# Substitutions in a nanobody designed against a PemK/MazF family toxin

The target was a type II toxin-antitoxin system PemK/MazF family toxin from Leclercia adecarboxylata.

Target sequence: MTQKTTNSSSTPAKHKQYPLPALGSIVLAAFPEDPSPVPGDKPVLPKDRPALVLKVDKIGGNVTVAYGTSQKVDPGNIYPTEFVVSPTDIDFEYTGLLKKTKFDVGHIVTLPYTSEFFTVPRKRQGKPIPTTPRIGILSLSYLSDIQKANGNAAKK

Starting nanobody (the binder), numbered sequentially along the chain: QVQLQESGGGLVQPGGSLRLSCAASGRTSYDDVDGWFRQAPGKGREFVASITLLLGDTDYTDSVKGRFTISRDNAKNTMYLQMNNLKPEDTATYYCARSDSSDGGRRPEDYQHWGQGTQVTVSS

Predicted structure:
Amino acid sequence: MTQKTTNSSSTPAKHKQYPLPALGSIVLAAFPEDPSPVPGDKPVLPKDRPALVLKVDKIGGNVTVAYGTSQKVDPGNIYPTEFVVSPTDIDFEYTGLLKKTKFDVGHIVTLPYTSEFFTVPRKRQGKPIPTTPRIGILSLSYLSDIQKANGNAAKK
Amino acid sequence: QVQLQESGGGLVQPGGSLRLSCAASGRTSYDDVDGWFRQAPGKGREFVASITLLLGDTDYTDSVKGRFTISRDNAKNTMYLQMNNLKPEDTATYYCARSDSSDGGRRPEDYQHWGQGTQVTVSS
């Protein structure tokens, strides 16, 4: 599977660099959306989405992530490169997710782990003030699902 | 504390097959890389194969490509090395190893945890 690397800016960074997350972390990422092609329409603002951290580049300050979505998560809509995290899973509470989510290991991107591409979650009542984009972590029970999806993404 | 234990070594004829196992206990992390190394008498430890925990990506030294397959049973926390078409030059003590860093590579120095070794002897 072709992986698209999003280059870091070559100019001095104007964005906060966050401490790099552990592999398997779920982080809140800005999901770029296409601007409207219709003149006069308002641009569509980036939508924040959960993203699964698959690789970390400690020297460059980058992470490689798979974006998550809660859309098209029924069994007939799951590609072989995808896997599902469900609220019925025993370890769902540690993910920081609110609903059934799929991640596509076949569509990954490498981004600087900065405020340009990642969002610190809003404070929730009764919870500590978040200081990084991390919202949770996948337990090791998902290893086989992740590896199967990755193996399917690597087929040529 | 990570502990590793190899099994499955033995005496086999050229062209034969063996499967090595490496049972792991203790801490397991997505950053882990599991590997197999071997050491023939009078030589240093040589990289054979590795597998990353999170993605299951594999790497092999050239002399074993197409003959050896590294794999992992995640539920058992056990790594395997399937060795086919064995040759006398494969004779060595085989060690499993684990690196705590996802950047673990081919050097023995990249790995912090080691098994005690299991002997593989390929002889007619």
């Amino acid at each position: 599977m072709t992986q698209k690397t999003t280059n870091s800016s070559s100019t001095p960074a104007k964005h906060k660099q966050y401490p790099l997350p552990a592999l398997g972390s779920i982080v809140l990422a800005a999901f770029p959306e296409d601007p409207s092609p219709v003149p006069g329409d308002k641009p569509v603002l980036p939508k924040d989405r959960p993203a699964l951290v698959l690789k970390v580049d400690k020297i460059g300050g980058n992470v490689t992530v798979a974006y998550g979505t809660s859309q098209k998560v029924d069994p007939g809509n799951i590609y072989p490169t995808e896997f599902v995290v469900s609220p019925t899973d025993i370890d769902f509470e540690y993910t920081g997710l609110l609903k059934k989510t799929k991640f596509d290991v076949g569509h990954i991107v490498t981004l600087p782990y900065t405020s340009e591409f990642f969002t610190v979650p809003r404070k929730r009542q009764g919870k500590p003030i978040p200081t990084t984009p991390r919202i949770g972590i996948l337990s090791l029970s998902y290893l086989s699902d992740i590896q199967k999806a990755n193996g399917n993404a690597a087929k040529k | 504390q990570v502990q590793l234990q190899e099994s499955g070594g033995g005496l086999v004829q050229p062209g034969g097959s063996l499967r090595l196992s490496c049972a792991a206990s203790g801490r397991t992390s997505y950053d882990d890389v599991d590997g197999w190394f071997r050491q023939a008498p009078g030589k240093g430890r040589e990289f054979v194969a590795s597998i990353t925990l999170l993605l299951g990506d594999t790497d092999y030294t050239d002399s074993v490509k197409g003959r050896f397959t590294i794999s992992r049973d995640n539920a058992k926390n056990t790594m395997y090395l399937q060795m086919n078409n064995l040759k006398p030059e494969d004779t060595a003590t085989y060690y499993c190893a684990r690196s705590d860093s996802s950047d673990g590579g081919r050097r023995p120095e990249d790995y912090q945890h080691w098994g005690q070794g299991t002997q593989v002897t390929v002889s007619s």

All structures and effects on binding were computed by structure prediction rather than measured.

## L55H

By prediction, L55H was a large loss for binding. In the starting design, the first incumbent, this CDR2 leucine lay against target L54, K55 and N150, and its backbone hydrogen-bonded to N150. The mutant could not be placed reliably on the target, perhaps because a polar ring replaced the hydrophobic leucine poorly.

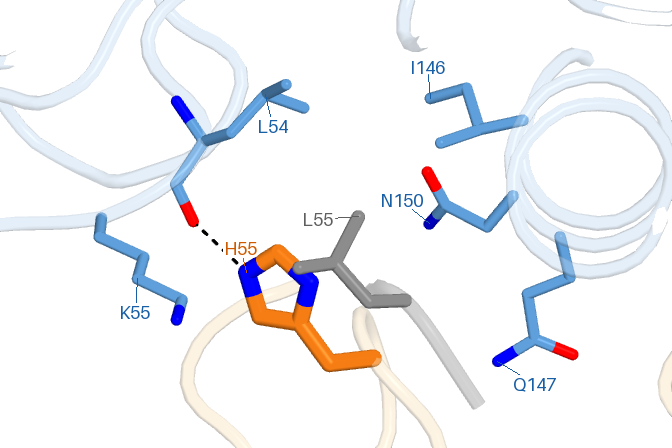
L55H near target L54, K55 and N150, with the old side chain gray, the new one orange and target residues blue. In every panel, a dashed line is a polar contact in that particular model; the text counts only contacts that most of the models share.

## Y30D + L54A + G56A

The predicted binding of Y30D + L54A + G56A was far weaker than the incumbent's. Binder Y30, in CDR1, had nestled among target L23, G24, L138, S139, L140 and L143, hydrogen-bonding to the backbone of L138 and S139. In CDR2, binder L54 had contacted target L23, L54 and I146, while G56 only grazed target Q147. No dependable complex emerged. Removing two large side chains from a hydrophobic surface was a likely cause, though their effects could not be separated.

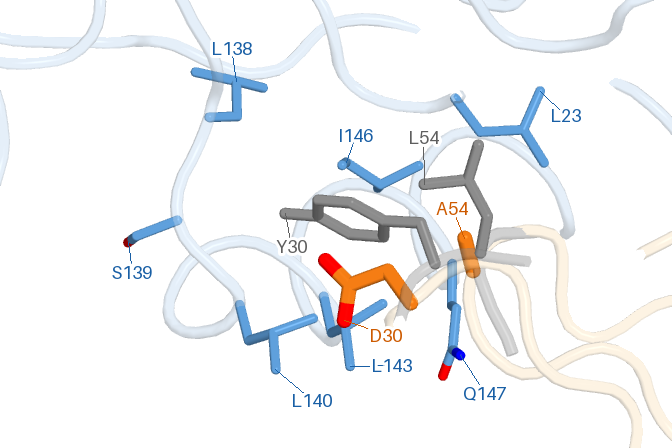
Y30D + L54A laid onto the earlier design's pose, near target L23, L138, L143 and I146.

## L53I

L53I left predicted binding essentially unchanged. Like the leucine, the CDR2 isoleucine rested on target L143 and made a backbone hydrogen bond to target Q147. The site apparently accepted either shape of this hydrophobic side chain, and the incumbent stayed.

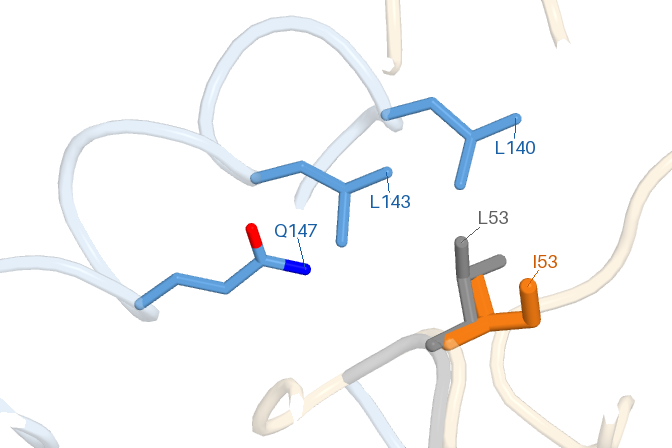
L53I beside target L140, L143 and Q147.

## L55I

With L55I, the binder was predicted to hold the target more loosely. Isoleucine kept the contacts with target L54 and K55 and the backbone bond to N150, but no longer packed against N150. Binder D57 exchanged its hydrogen bond to target N150 for a salt bridge with K55, and framework N74 lost its bond to target S144. Branching close to the backbone may have fitted less well here.

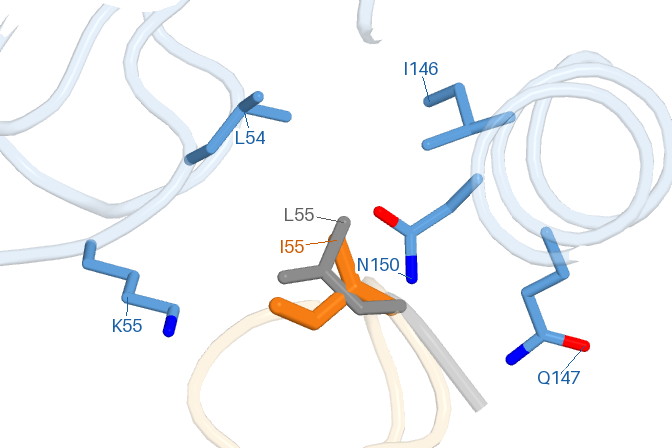
L55I beside target L54, K55 and N150.

## L55F

The L55F mutant was expected to bind about as strongly as the incumbent, which was retained. The ring lay against target L54, I146 and N150, giving up the K55 contact and the backbone bond to N150. Elsewhere, hydrogen bonds were lost to target L138, N150 and S144 and gained to Q147 and K58, while binder Y30 reached target I146. These exchanges seemed to balance.

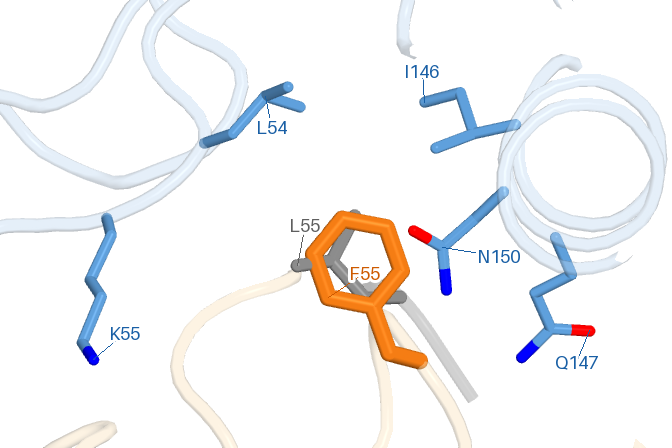
L55F beside target L54, I146 and N150.

## Y30W + D31L + D57E

Y30W + D31L + D57E amounted to a predicted loss for binding. Tryptophan kept the tyrosine's packing and added target I146, but lost the bond to the S139 backbone. Binder L31, in CDR1, touched target L23 as the aspartate had, and E57 formed a salt bridge with target K55 in place of the bond to N150. These modest changes singled out no culprit.

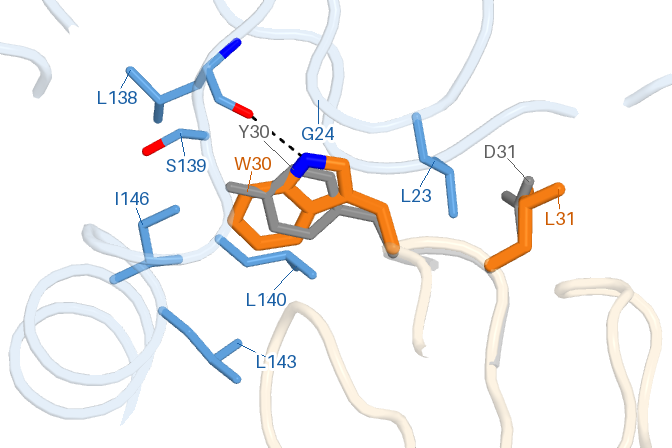
Y30W + D31L near target L23, L138, S139 and I146.

## Y30L + L53V + L55Y

For Y30L + L53V + L55Y, computed binding fell far below the incumbent's. Binder L30 reached only target L138 and L143, and V53 merely brushed target L140, L143 and Q147. Binder Y55 touched target L54 and bonded to its backbone but left K55 and N150. Binder L54 also lost its contact with target L54. The interface had thinned in several places, which new contacts with target A22 and Q147 apparently could not offset.

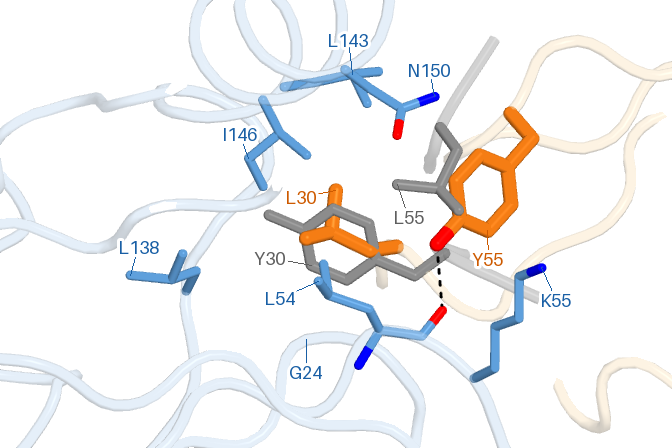
Y30L + L55Y near target L54, L138 and L143.

## D57P

D57P greatly weakened predicted binding. The CDR2 aspartate had hydrogen-bonded to target N150, and the mutant yielded no trustworthy complex. Since L55F had lost that bond without a net penalty, the likelier cause was proline's rigid backbone distorting the loop.

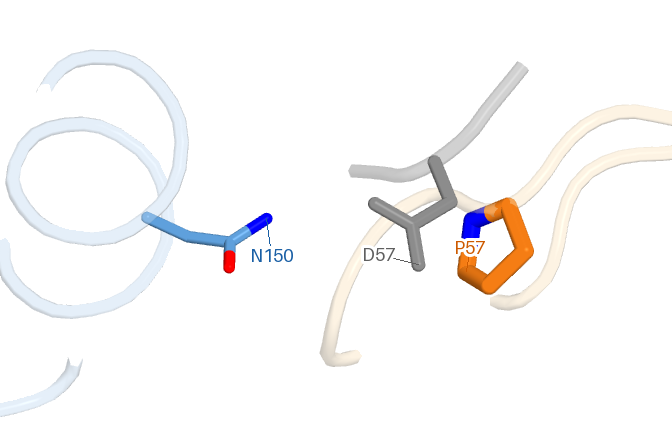
D57P beside target N150.

## L55Y

On its own, L55Y gave a binder predicted to grip the target less tightly. Tyrosine contacted target I146 and N150 but lost L54, K55 and the backbone bond. Although binder Y30 gained target I146, binder L54 lost target L23 and D57 lost its bond to N150. Since phenylalanine had been tolerated, the added hydroxyl seemed responsible.

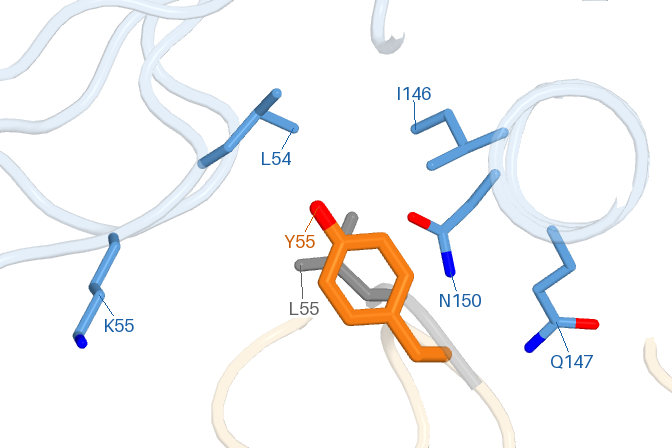
L55Y beside target L54, I146 and N150.

## L53S

The L53S mutant was modelled as binding less strongly than the incumbent. Serine preserved the backbone bond to target Q147 but lost the packing against L143, presumably being too small. Binder T28 also left target L140, and the bonds from binder D57 and N74 to target N150 and S144 disappeared. New CDR3 contacts with target L23 and K58 did not compensate.

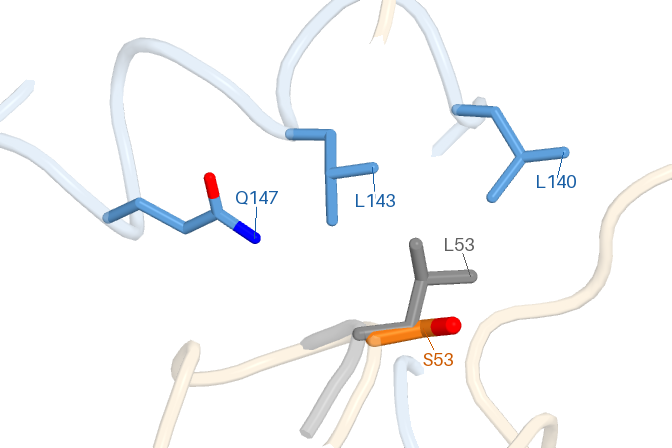
L53S beside target L140, L143 and Q147.

## D31L

D31L alone represented a large predicted loss for binding. Both residues lay against target L23, so the contacts did not explain the result. A hydrophobic neighbor was evidently not enough to make leucine suitable, and the position may need a polar or acidic group.

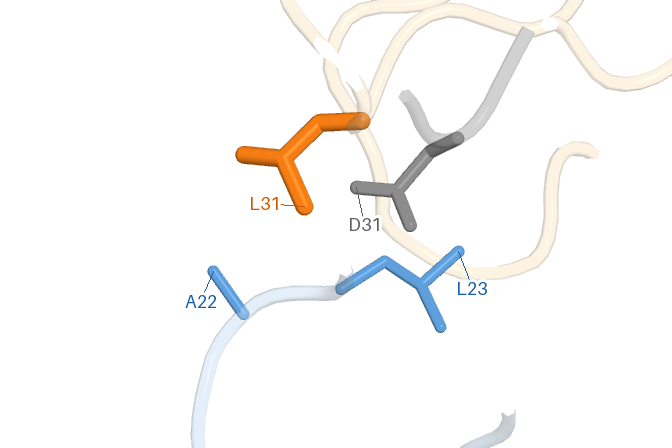
D31L beside target A22 and L23.

## L54D

Predicted binding of the L54D mutant was much weaker than the incumbent's. The binder's leucine had sat among target L23, L54 and I146, and with aspartate no credible binding arrangement was found. Burying a charge among these hydrophobic side chains would probably be costly.

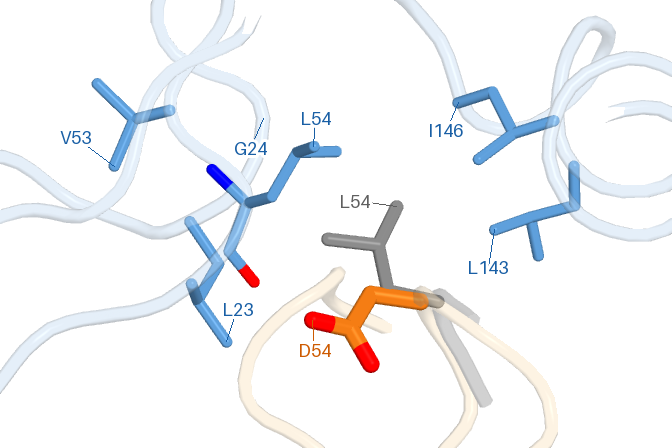
L54D near target L23, L54 and I146.

## L55E

L55E sharply reduced predicted binding. Leucine's contacts with target L54, K55 and N150 gave way to an uncertain placement of the whole binder. Glutamate might in principle have paired with target K55, but the site appeared to favor nonpolar packing, as the histidine mutant had suggested.

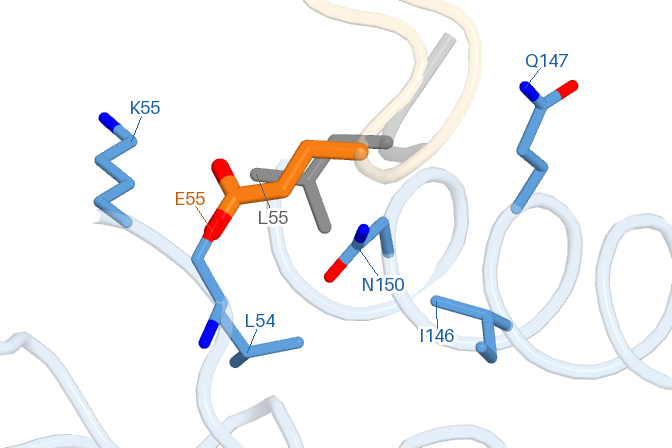
L55E near target L54, K55 and N150.

## Y30F + L53Q + G56L

With Y30F + L53Q + G56L, the binder was predicted to hold the target more tightly, and this mutant became the incumbent. Phenylalanine gave up the tyrosine's hydrogen bonds but kept its packing and added target I146. Binder Q53 preserved the contacts with target L143 and Q147, and L56 leaned on Q147, which glycine had scarcely reached. Binder D57 switched from target N150 to a salt bridge with K55. Added nonpolar contact plausibly helped, although no single substitution could be credited.

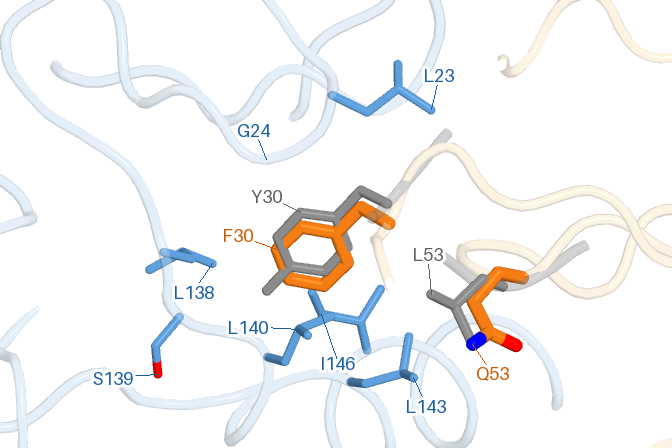
Y30F + L53Q near target L23, L138, L143 and I146.

## D31E

The D31E mutant was expected to bind more strongly than the incumbent and replaced it. Glutamate kept the contact with target L23 and added a hydrogen bond to that residue's backbone. The extra methylene probably let the carboxylate reach a partner that aspartate could not, and leucine had no group capable of such a bond.

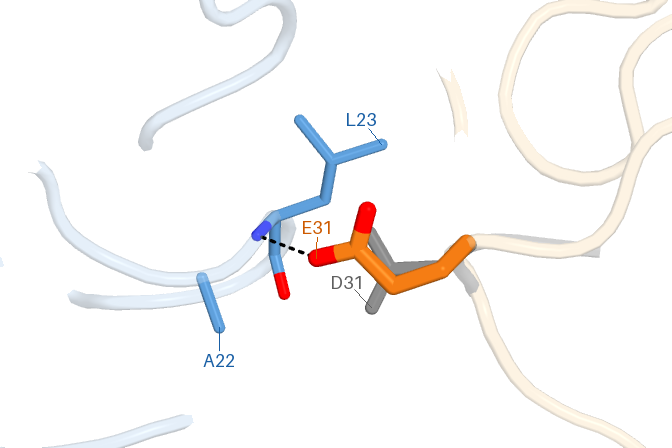
D31E beside target A22 and L23.

## S29K + F30S + S101A

In the prediction, S29K + F30S + S101A was a heavy loss for binding. Binder K29, like the CDR1 serine before it, only skimmed target L140, and A101 in CDR3 lost a marginal contact with target K58. Binder S30 bonded to the target L138 backbone but surrendered all the ring's packing, and E31 lost its bond to target L23. Removal of the ring was the most plausible cause, though it was not tested alone.

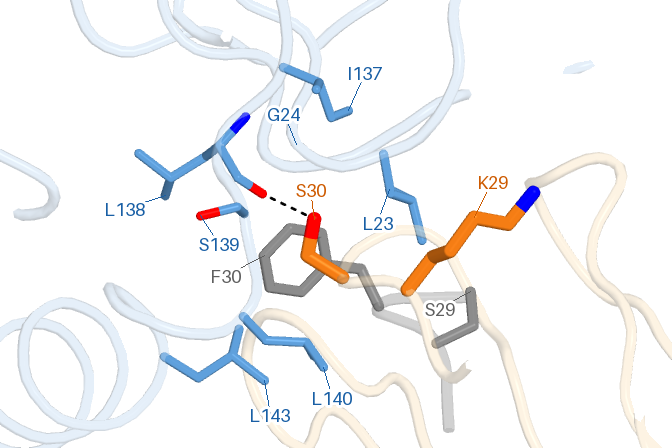
F30S + S29K near target L23, L138 and L140.

## S29D + L55N + D57G

The computed binding of S29D + L55N + D57G was far below the incumbent's, and no reliable complex was obtained. Binder S29 had been peripheral, but L55 had engaged target L54, K55 and N150, and D57 had paired with K55. The result fitted the earlier intolerance of polar residues at binder position 55, although the other substitutions may have contributed.

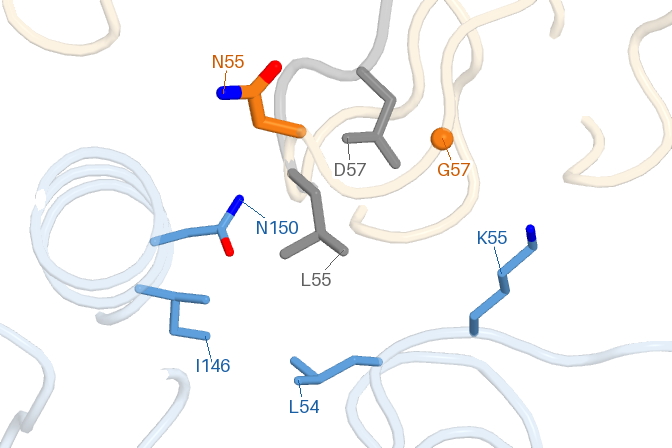
L55N + D57G near target L54, K55 and N150.

## Q53L

Q53L strengthened predicted binding, and the mutant became the incumbent. The restored leucine made the same contacts as glutamine, resting on target L143 with a backbone bond to Q147, so these did not account for the gain. A nonpolar side chain probably suited L143 better, which suggested that the earlier triple mutant had improved despite L53Q.

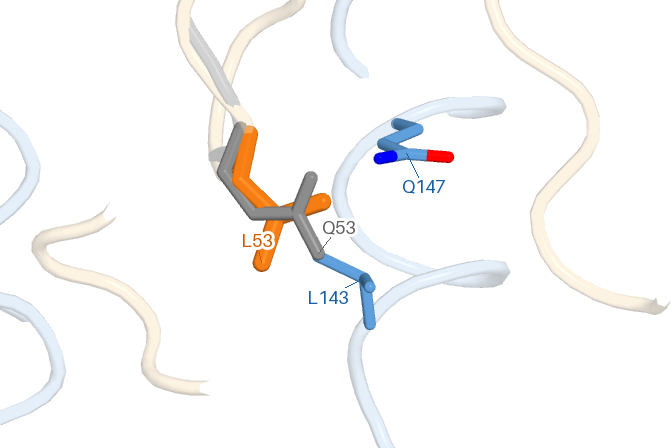
Q53L beside target L143 and Q147.

## The final design

The best design overall carried Y30F + D31E + G56L. It was predicted to bind far more strongly than the starting nanobody, with a confidently modelled interface.

Final sequence: QVQLQESGGGLVQPGGSLRLSCAASGRTSFEDVDGWFRQAPGKGREFVASITLLLLDTDYTDSVKGRFTISRDNAKNTMYLQMNNLKPEDTATYYCARSDSSDGGRRPEDYQHWGQGTQVTVSS

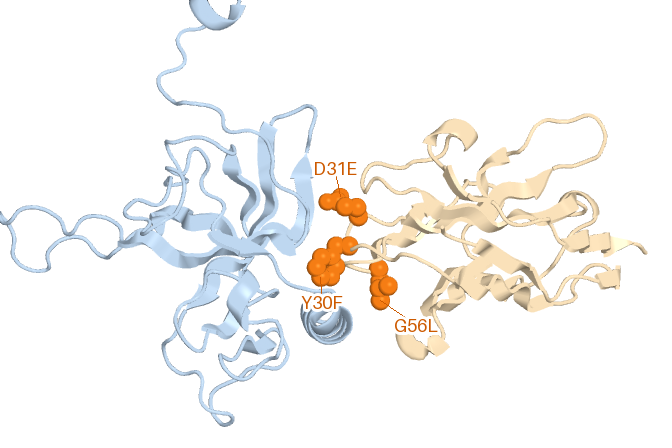
The whole final complex, with the target pale blue, the binder pale orange and side chains that differ from the start as orange spheres.

## What the target wants from a binder

The predictions favored hydrophobic CDR1 and CDR2 side chains covering the target surface around L23, L54, L138, L140, L143 and I146. Binder position 30 appeared to need an aromatic ring, with phenylalanine in the best design, though it was never varied alone. Leucine was favored at binder position 54, leucine or isoleucine at 53, and leucine or phenylalanine at 55. Leucine at 56 added contact with target Q147, but its own contribution was not isolated.

Polar contacts complemented this core. The predictions favored glutamate at binder position 31, bonded to the target L23 backbone. The best design also paired binder D57 with target K55 and kept hydrogen bonds from the CDR2 backbone to target Q147 and N150, and from framework N74 to target S144 and Q147.

The predictions disfavored serine or glutamine at binder position 53, a negative charge at 54 or 55, histidine, tyrosine or isoleucine at 55, leucine at 31 and proline at 57. Every mutant that removed the ring at position 30 was also predicted to bind far more weakly.